The target is a secreted protein from Halobacteria, or possibly one domain of it.

Target sequence: MERRDVLGTACSFVVAAVADCLSDQDEIGMSDSVPTEITNWEATRDLAQDAVPASDEPPRITVDGDSTVVVEGYIIYPSGNCDELVISPDRTEYDPEDGSLSVWVGYIRDQEPGEDCSIPESSTPYQVRVSFDDGVPDTVTALEYGSHGEREATKP

Starting minibinder sequence: PPPHPEMLVENPKGNEVLNMQVDRPVSMATLRRLFNEALSRVGGMSLDDFSGFEFNFPDDEEEEFEGVTPEGYRIRVRRYKRPYRFRRAQ

A model of the two together, with the target as the first chain:
């Protein structure tokens, strides 16, 4: 009976003489690298209001699994029909050279001439999920532009 | 920019509750899995809950498909248009 002969001998010599030494190389080879690209983007508003930060708080940035960044918040905007809530992949930017992700959620005024702003101040919880090919960015910045100003969170 | 698979879901009142974009070429099986994962987070739905909708597109055509659940949730999905690029071996 022995316990050591299996370790030292099998891997090194077998590679040199017979085999593929790469078969066991993938330990938790860690993420000194950042992702190269976003693979999916999604957003939902179907959330409980108490599941996200309050409207007077910055958005919350978390990581789900190995490779998904989650941004959550509660946005208030001045008019439900004169202001367009913008939660869009066009406002998510990833720079692989810096390993930095930026997520923007906000409103823009989209009032047509003569339009009454009949729907008053409106609000919604939101969640944006950004998934990557491998790991997560070094830096995430979440920006929220609502009725009461701009709020920012950064991770780290 | 090249077209990407997109999924939009509205609740019965017509408000958007899910907006998803897959930003790389993937197989139809992978795309179905990704869409089902997102739908499960929104009310525990899946693509199979939407009647009038068949998730099986030919490549190279841009088309929009719509479906609805019995509860009135509506889905719109655009299909791929030339989704893949060749890659050099490294």
């Amino acid at each position: 009976m022995e316990r050591r002969d299996v370790l030292g001998t099998a891997c090194s010599f077998v590679v040199a003489a017979v085999a593929d030494c790469l078969s066991d190389q993938d330990e938790i080879g860690m993420s000194d690298s950042v992702p190269t690209e976003i693979t999916n983007w999604e957003a939902t508003r179907d959330l409980a209001q108490d599941a996200v930060p309050a409207s007077d708080e910055p958005p919350r940035i978390t990581v789900d699994g190995d490779s998904t960044v989650v941004v959550e918040g509660y946005i208030i905007y001045p008019s439900g029909n004169c202001d367009e809530l913008v939660i869009s992949p066009d406002r998510t930017e990833y720079d692989p050279e810096d390993g930095s992700l930026s997520v923007w959620v906000g409103y823009i005024r989209d009032q047509e001439p003569g339009e009454d702003c009949s729907i008053p101040e409106s609000s919604t919880p939101y969640q944006v999920r950004v998934s990557f090919d491998d790991g997560v960015p070094d830096t995430v910045t979440a920006l929220e532009y609502g009725s009461h100003g701009e709020r920012e969170a950064t991770k780290p | 920019p090249p077209p990407h698979p997109e999924m939009l879901v509205e609740n019965p009142k017509g408000n958007e509750v899910l907006n998803m974009q897959v930003d790389r070429p993937v197989s139809m099986a992978t795309l179905r899995r990704l869409f089902n994962e997102a739908l499960s987070r929104v009310g525990g739905m899946s693509l199979d809950d939407f009647s009038g909708f068949e998730f099986n597109f030919p490549d190279d055509e841009e088309e929009e498909f719509e479906g609805v659940t019995p509860e009135g949730y509506r889905i719109r999905v655009r299909r791929y248009k030339r989704p893949y690029r060749f890659r050099r071996a490294q």

Every verdict on binding here comes from a predicted structure, so structures and outcomes alike are computed rather than measured.

## Step 1: Position 20

Does serine in place of the binder's Met20 affect binding? It seems to: predicted binding weakens sharply. Met20 sits on the binder's second strand and rests against the target's Asn40 and Glu42. With serine, no reliable bound arrangement emerges, which suggests that this particular design depends on the longer side chain. The starting design remains the current lead.

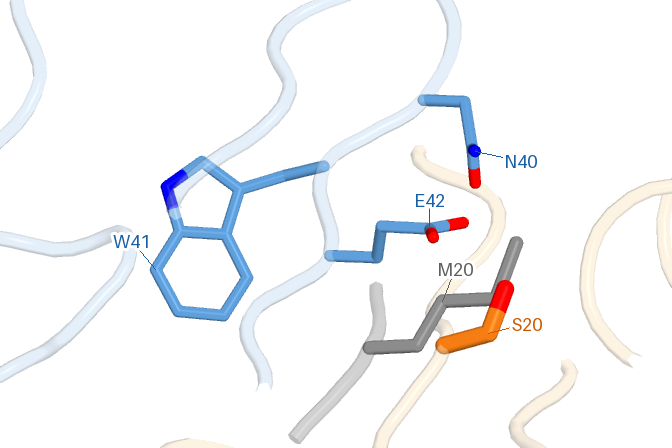
Serine in place of Met20 near the target's Asn40, Trp41 and Glu42, with the old side chain gray, the new one orange and target residues blue. Throughout, dashed lines are the polar contacts of just the one model drawn; the text follows the consensus of the predictions, so the two can differ.

## Step 2: Position 41

With lysine in place of Arg41, is predicted binding increased, decreased or unchanged? Greatly decreased. From the binder's first helix, Arg41 forms a salt bridge with the target's Glu42 and lies against its Arg129, despite their like charges. Lysine keeps the charge, yet the complex cannot be placed with confidence. Arginine's reach and flat guanidinium group may matter too, so it stays.

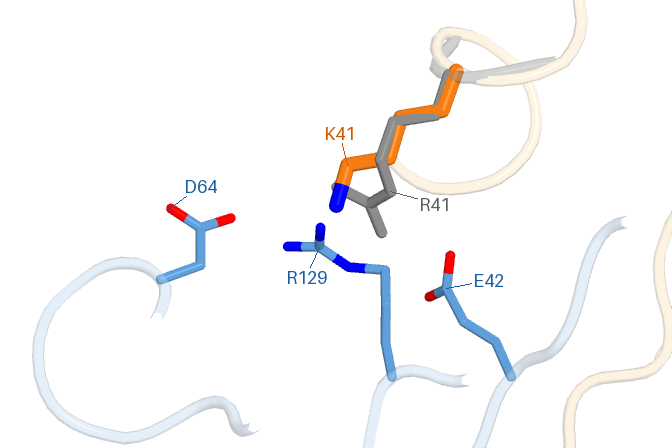
Lysine in place of Arg41, laid onto the earlier pose, with the target's Glu42, Asp64 and Arg129.

## Step 3: Positions 19 and 21

Is the variant with serine in place of Asn19 and methionine in place of Gln21 better, worse or the same? Better, by prediction. Both positions keep their backbone hydrogen bonds, 19 to the target's Ala43 and 21 to its Trp41. Their side chains lose packing, against the target's Trp41 and Pro89 respectively, so the contacts don't explain the gain. Both replacements join the current lead.

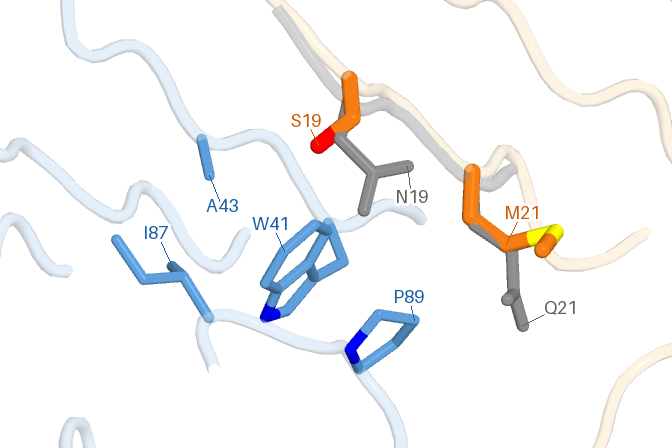
Serine in place of Asn19 and methionine in place of Gln21, with the target's Trp41, Ala43, Ile87 and Pro89.

## Step 4: Position 41

Is the variant with glutamate in place of Arg41 worse at binding than the current lead? Yes, it is predicted to be far worse, with no dependable docking. Arginine's salt bridge to the target's Glu42 would give way to two acids facing each other. Since lysine also fares badly, the position seems to need arginine's shape as well as its charge.

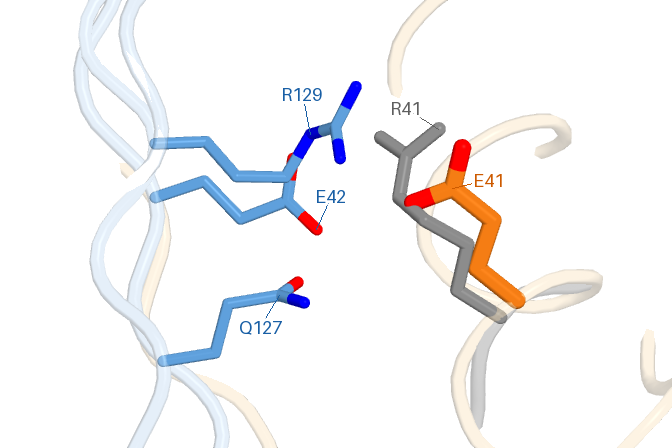
Glutamate in place of Arg41, laid onto the earlier pose, with the target's Glu42, Gln127 and Arg129.

## Step 5: Positions 16 and 22

Do tryptophan in place of Glu16 and serine in place of Val22 affect binding? They seem to: modelled binding weakens greatly, and no convincing complex forms. Glu16, in a loop, only grazes the target's Arg45, while Val22, on the second strand, brushes its Thr39 and Asn40. Losing an acid near arginine could hurt, as could losing a good strand former, but the two effects can't be separated. Neither replacement is kept.

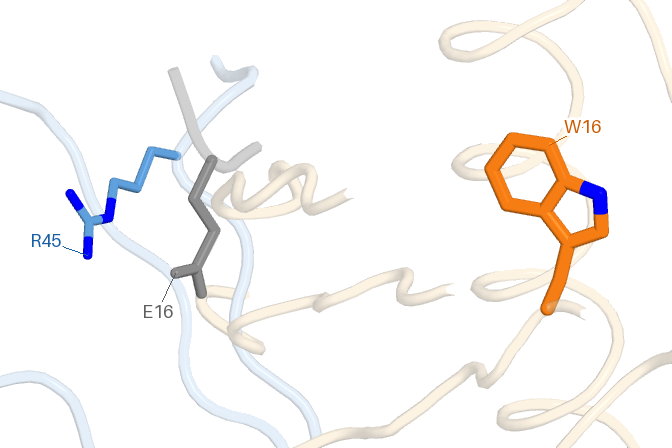
Tryptophan in place of Glu16, laid onto the earlier pose, beside the target's Arg45.

## Step 6: Position 88

How should we classify the effect of glutamate in place of Arg88? Predicted binding is decreased. This residue, near the binder's C-terminus, lightly touches the target's Tyr94 and Pro96, whereas glutamate makes no lasting contact. The binder's Met21 gains packing against the target's Pro89, apparently too little to compensate. An added negative charge may be unwelcome beside this acidic stretch of the target, and arginine stays.

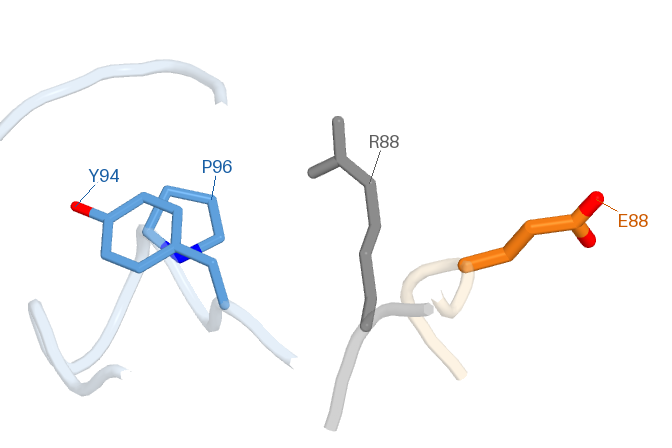
Glutamate in place of Arg88, with the target's Tyr94 and Pro96.

## Step 7: Positions 23 and 65

Does the variant with asparagine in place of Asp23 and tyrosine in place of Phe65 come out better, worse or the same? Better, in the model. Just past the second strand, Asn23 keeps aspartate's packing and backbone hydrogen bond with the target's Thr39. Position 65, on the third strand, stays clear of the interface, while the binder's Met21 settles against the target's Pro89. Removing a negative charge may help against an acidic target, though neither replacement is tested alone. Both carry forward.

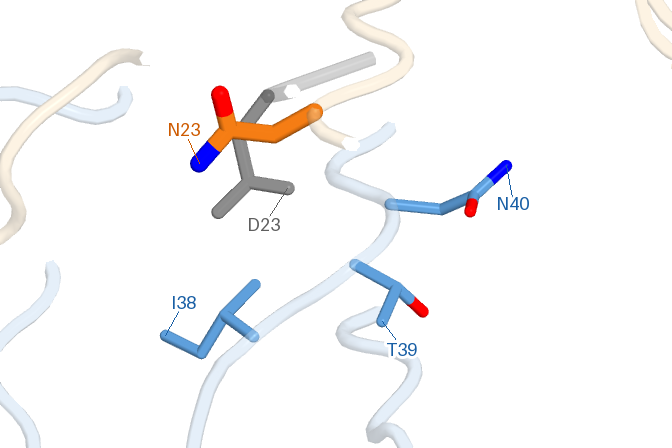
Asparagine in place of Asp23, with the target's Ile38, Thr39 and Asn40.

## Step 8: Position 20

Is the variant with serine in place of Met20 worse than the current lead? No, it is predicted to be better, and it becomes the current lead. Methionine now packs against just the target's Glu42, and serine preserves that contact. This is the very replacement that fares so badly in step 1. Positions 19, 21, 23 and 65 have changed since, so its effect appears to depend on the surrounding sequence.

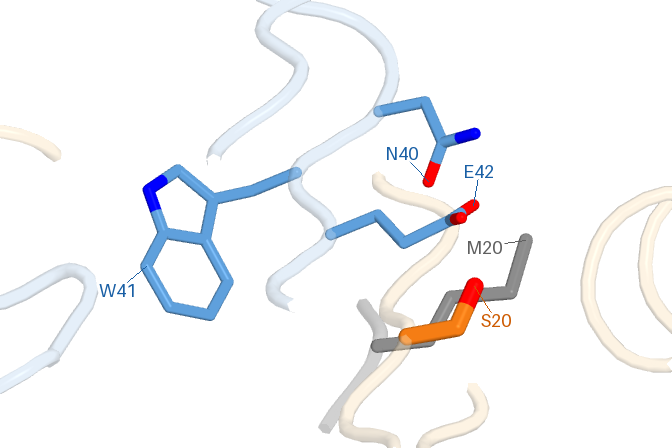
Serine in place of Met20, with the target's Asn40, Trp41 and Glu42.

## Step 9: Positions 20, 21 and 84

Do methionine in place of Ser20, isoleucine in place of Met21 and phenylalanine in place of Tyr84 affect binding? They seem to: predicted binding drops steeply. The binder shifts, and all three positions lose hold of the target. Gone are Ser20's contact with the target's Glu42, Met21's with its Trp41 and Pro89, and loop residue Tyr84's packing on its Pro89 and hydrogen bonds to its Asp90. Phenylalanine's missing hydroxyl is one plausible cause among several. All three are dropped.

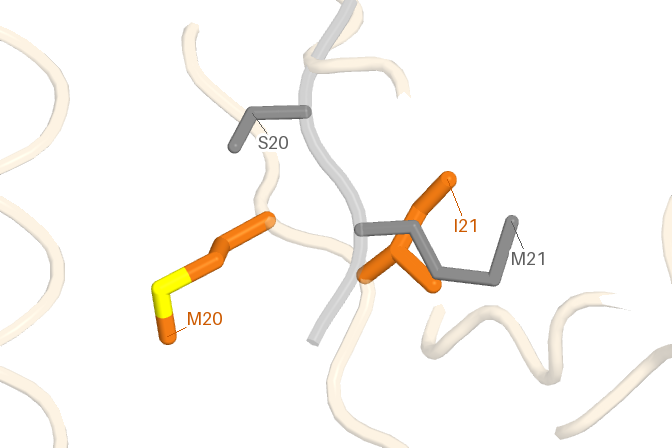
Methionine in place of Ser20 and isoleucine in place of Met21, with the old binder laid onto the new pose.

## Step 10: Positions 19 and 86

With tyrosine in place of Ser19 and leucine in place of Phe86, is predicted binding increased, decreased or unchanged? Decreased by a wide margin. Tyr19 keeps the backbone bond to the target's Ala43 and adds packing on its Trp41 and Pro89. In the binder's C-terminal loop, Phe86 nestles among the target's Ile38, Trp41, Pro89 and Thr92, and leucine loses Thr92. The pose also moves. Tyrosine may crowd this largely hydrophobic patch, or leucine may underfill it, and neither is kept.

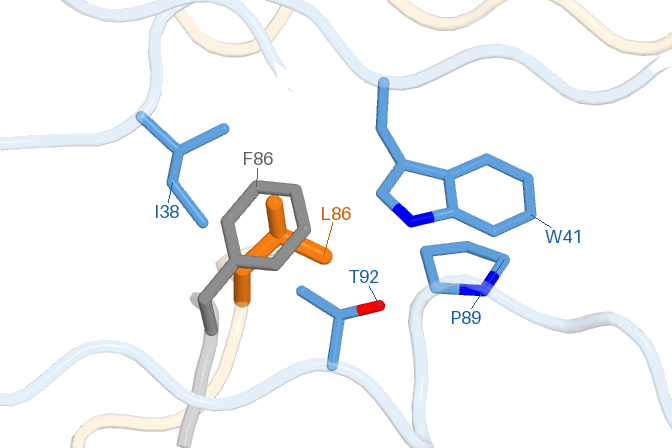
Leucine in place of Phe86, with the target's Ile38, Trp41, Pro89 and Thr92.

## Step 11: Position 69

Is the variant with serine in place of Thr69 better, worse or the same? Far worse in prediction, with no trustworthy bound pose. Thr69 lies on the binder's third strand and has no persistent contact with the target, so the interface offers no explanation. Threonine stays.

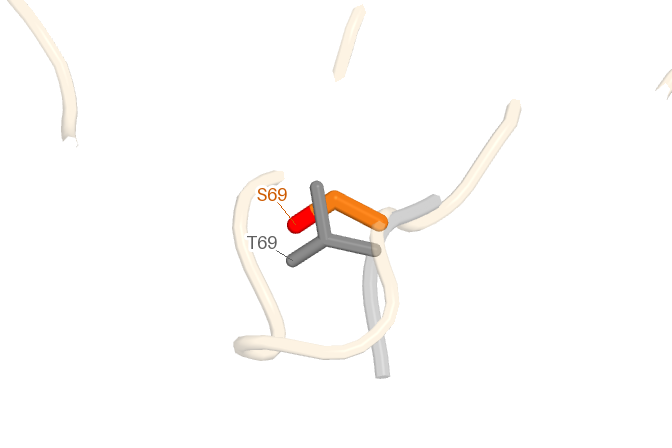
Serine in place of Thr69, laid onto the earlier pose, with no target residue close enough to draw.

## Step 12: Positions 11, 51 and 58

Is binding worse with aspartate in place of Asn11, glutamate in place of Ser51 and aspartate in place of Pro58? No, it is predicted to be better. All three are loop positions that start without stable target contacts. Asp11 ends up near the target's like-charged Asp46, and the binder's Val42 stops packing on that residue. Nothing here accounts for the improvement, but the three enter the current lead together.

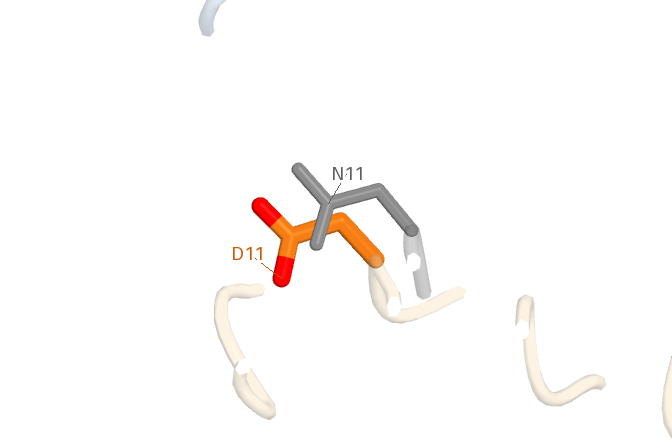
Aspartate in place of Asn11, with no target residue close enough to draw.

## Step 13: Position 20

Does lysine in place of Ser20 affect binding? It seems to: computed binding weakens greatly. Locally, lysine looks attractive, keeping the packing on the target's Glu42 while adding a salt bridge to it and a hydrogen bond to its Asn40. Other contacts rearrange, however. Despite some gains, the binder's Glu16 loses a salt bridge to the target's Arg45, and Arg88 leaves the target's Pro96. Lysine might also compete with the binder's Arg41 for the same acid. Serine stays.

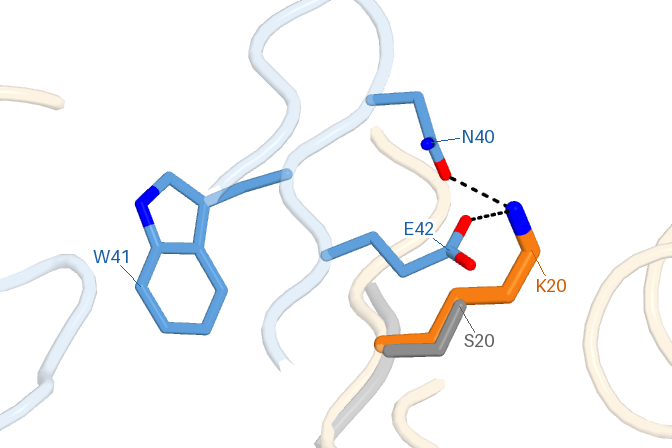
Lysine in place of Ser20, with the target's Asn40, Trp41 and Glu42.

## Step 14: Positions 4, 45 and 49

How should we classify arginine in place of His4, leucine in place of Met45 and serine in place of Asp49? Predicted binding is greatly decreased. None of these binder positions, on the first strand and in a loop, holds the target before or after. Elsewhere some contacts form, but the binder's Met21 and Arg88 let go of the target's Pro89 and Pro96 respectively. The effect is presumably indirect, and the current lead stands.

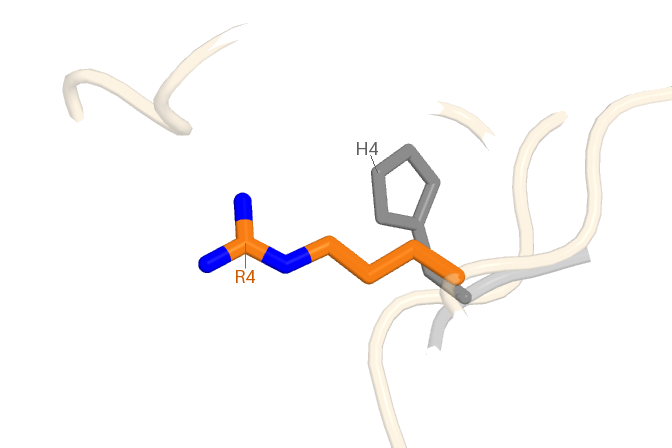
Arginine in place of His4, with no target residue close enough to draw.

## Step 15: Positions 4 and 69

Is the variant with arginine in place of His4 and serine in place of Thr69 better, worse or the same? About the same, by prediction, so neither is adopted. Both positions remain away from the target. Ser69 is tolerated in this setting, which cautions against reading step 11 as a strict need for threonine.

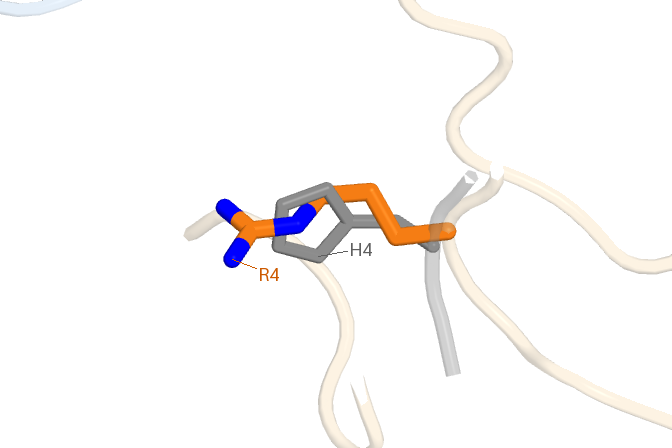
Arginine in place of His4, with no target residue near enough to show.

## Step 16: Positions 20 and 38

Is the variant with asparagine in place of Ser20 and valine in place of Ala38 worse than the current lead? Yes, predicted binding is worse. Asn20 adds a hydrogen bond to serine's packing on the target's Glu42, which helix position 38 only skims either way. As with lysine at 20, gains elsewhere come with the loss of the binder's Glu16 salt bridge to the target's Arg45. Valine, a poorer helix former than alanine, may share the blame. Neither is kept.

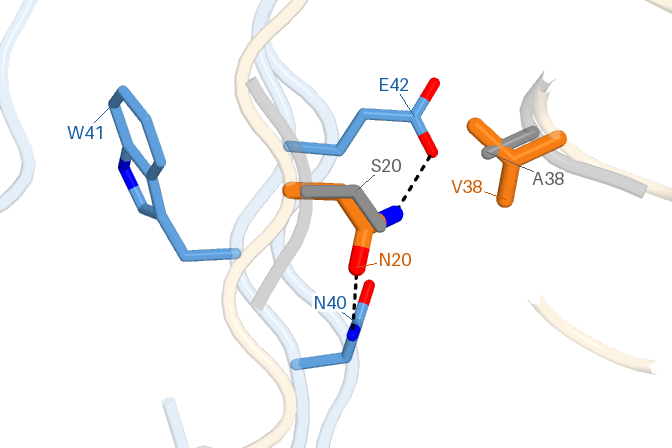
Asparagine in place of Ser20 and valine in place of Ala38, with the old binder laid onto the new pose, near the target's Asn40, Trp41 and Glu42.

## Step 17: Positions 49 and 69

Do serine in place of Asp49 and serine in place of Thr69 affect predicted binding? They don't appear to, and the current lead stands. Neither position engages the target, though the binder's Arg88 gains a salt bridge to the target's Asp95. With Arg4 and Ser49 each tolerated alongside Ser69, suspicion for step 14 falls on the binder's Leu45, although it is never tested alone.

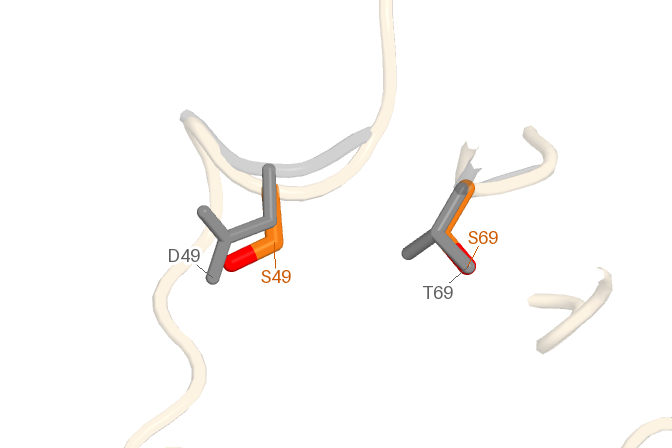
Serine in place of both Asp49 and Thr69, with the old binder laid onto the new pose.

## Step 18: Positions 16 and 87

With aspartate in place of Glu16 and glutamate in place of Arg87, is predicted binding increased, decreased or unchanged? Sharply decreased. The shorter Asp16 trades a salt bridge with the target's Arg45 for a backbone hydrogen bond. Arg87, in the C-terminal loop, packs on the target's Glu93 and pairs backbones with its Tyr94, whereas Glu87 merely grazes that like-charged Glu93. The binder's Phe86 takes over the backbone pairing, and Arg88 loses the target's Pro96. Either replacement could be responsible, and both are dropped.

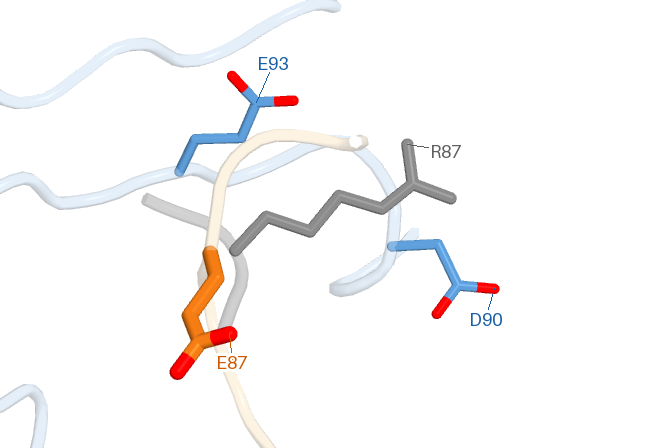
Glutamate in place of Arg87, with the target's Asp90 and Glu93.

## What this target wants

The best design overall is the one from step 12, with a confidently modelled interface and predicted binding far better than the start. It carries Asp11, Ser19, Ser20, Met21, Asn23, Glu51, Asp58 and Tyr65.

Final sequence: PPPHPEMLVEDPKGNEVLSSMVNRPVSMATLRRLFNEALSRVGGMSLDDFEGFEFNFDDDEEEEYEGVTPEGYRIRVRRYKRPYRFRRAQ

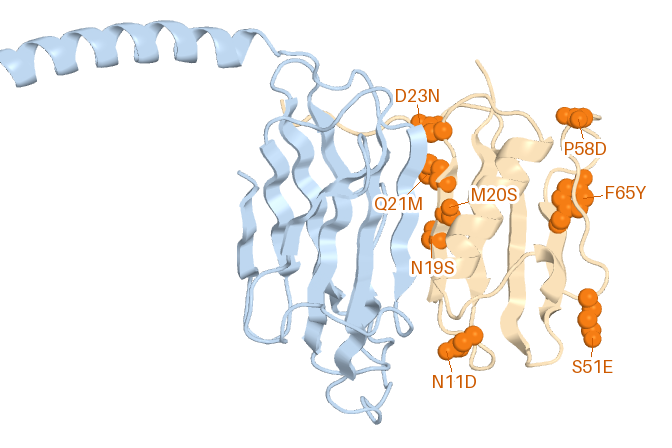
The final complex, with the target pale blue, the binder pale orange and side chains that differ from the start as orange spheres.

The predictions favor a binder that pairs with the target's strand, using backbone hydrogen bonds from binder positions 17, 19, 21 and 23 to the target's Arg45, Ala43, Trp41 and Thr39. Along it they favor serine at 19, methionine at 21 beside the target's Pro89, and neutral asparagine at 23, though each arrives with a partner replacement. Small serine suits position 20 once those are in place.

Beside the strand, the predictions favor arginine at binder position 41 facing the target's Glu42, and glutamate at 16 reaching its Arg45. At the C-terminus they favor Tyr84 bonding to the target's Asp90, aromatic Phe86 on the patch around its Trp41, and arginines at 87 and 88 along its Glu93 to Pro96 stretch.

They argue against lysine or glutamate at binder position 41, lysine at 20 and glutamate at 88, and less certainly against bulk at 19 or an acid at 87. Extra contacts do not guarantee better predicted binding, and replacements far from the interface can still change it.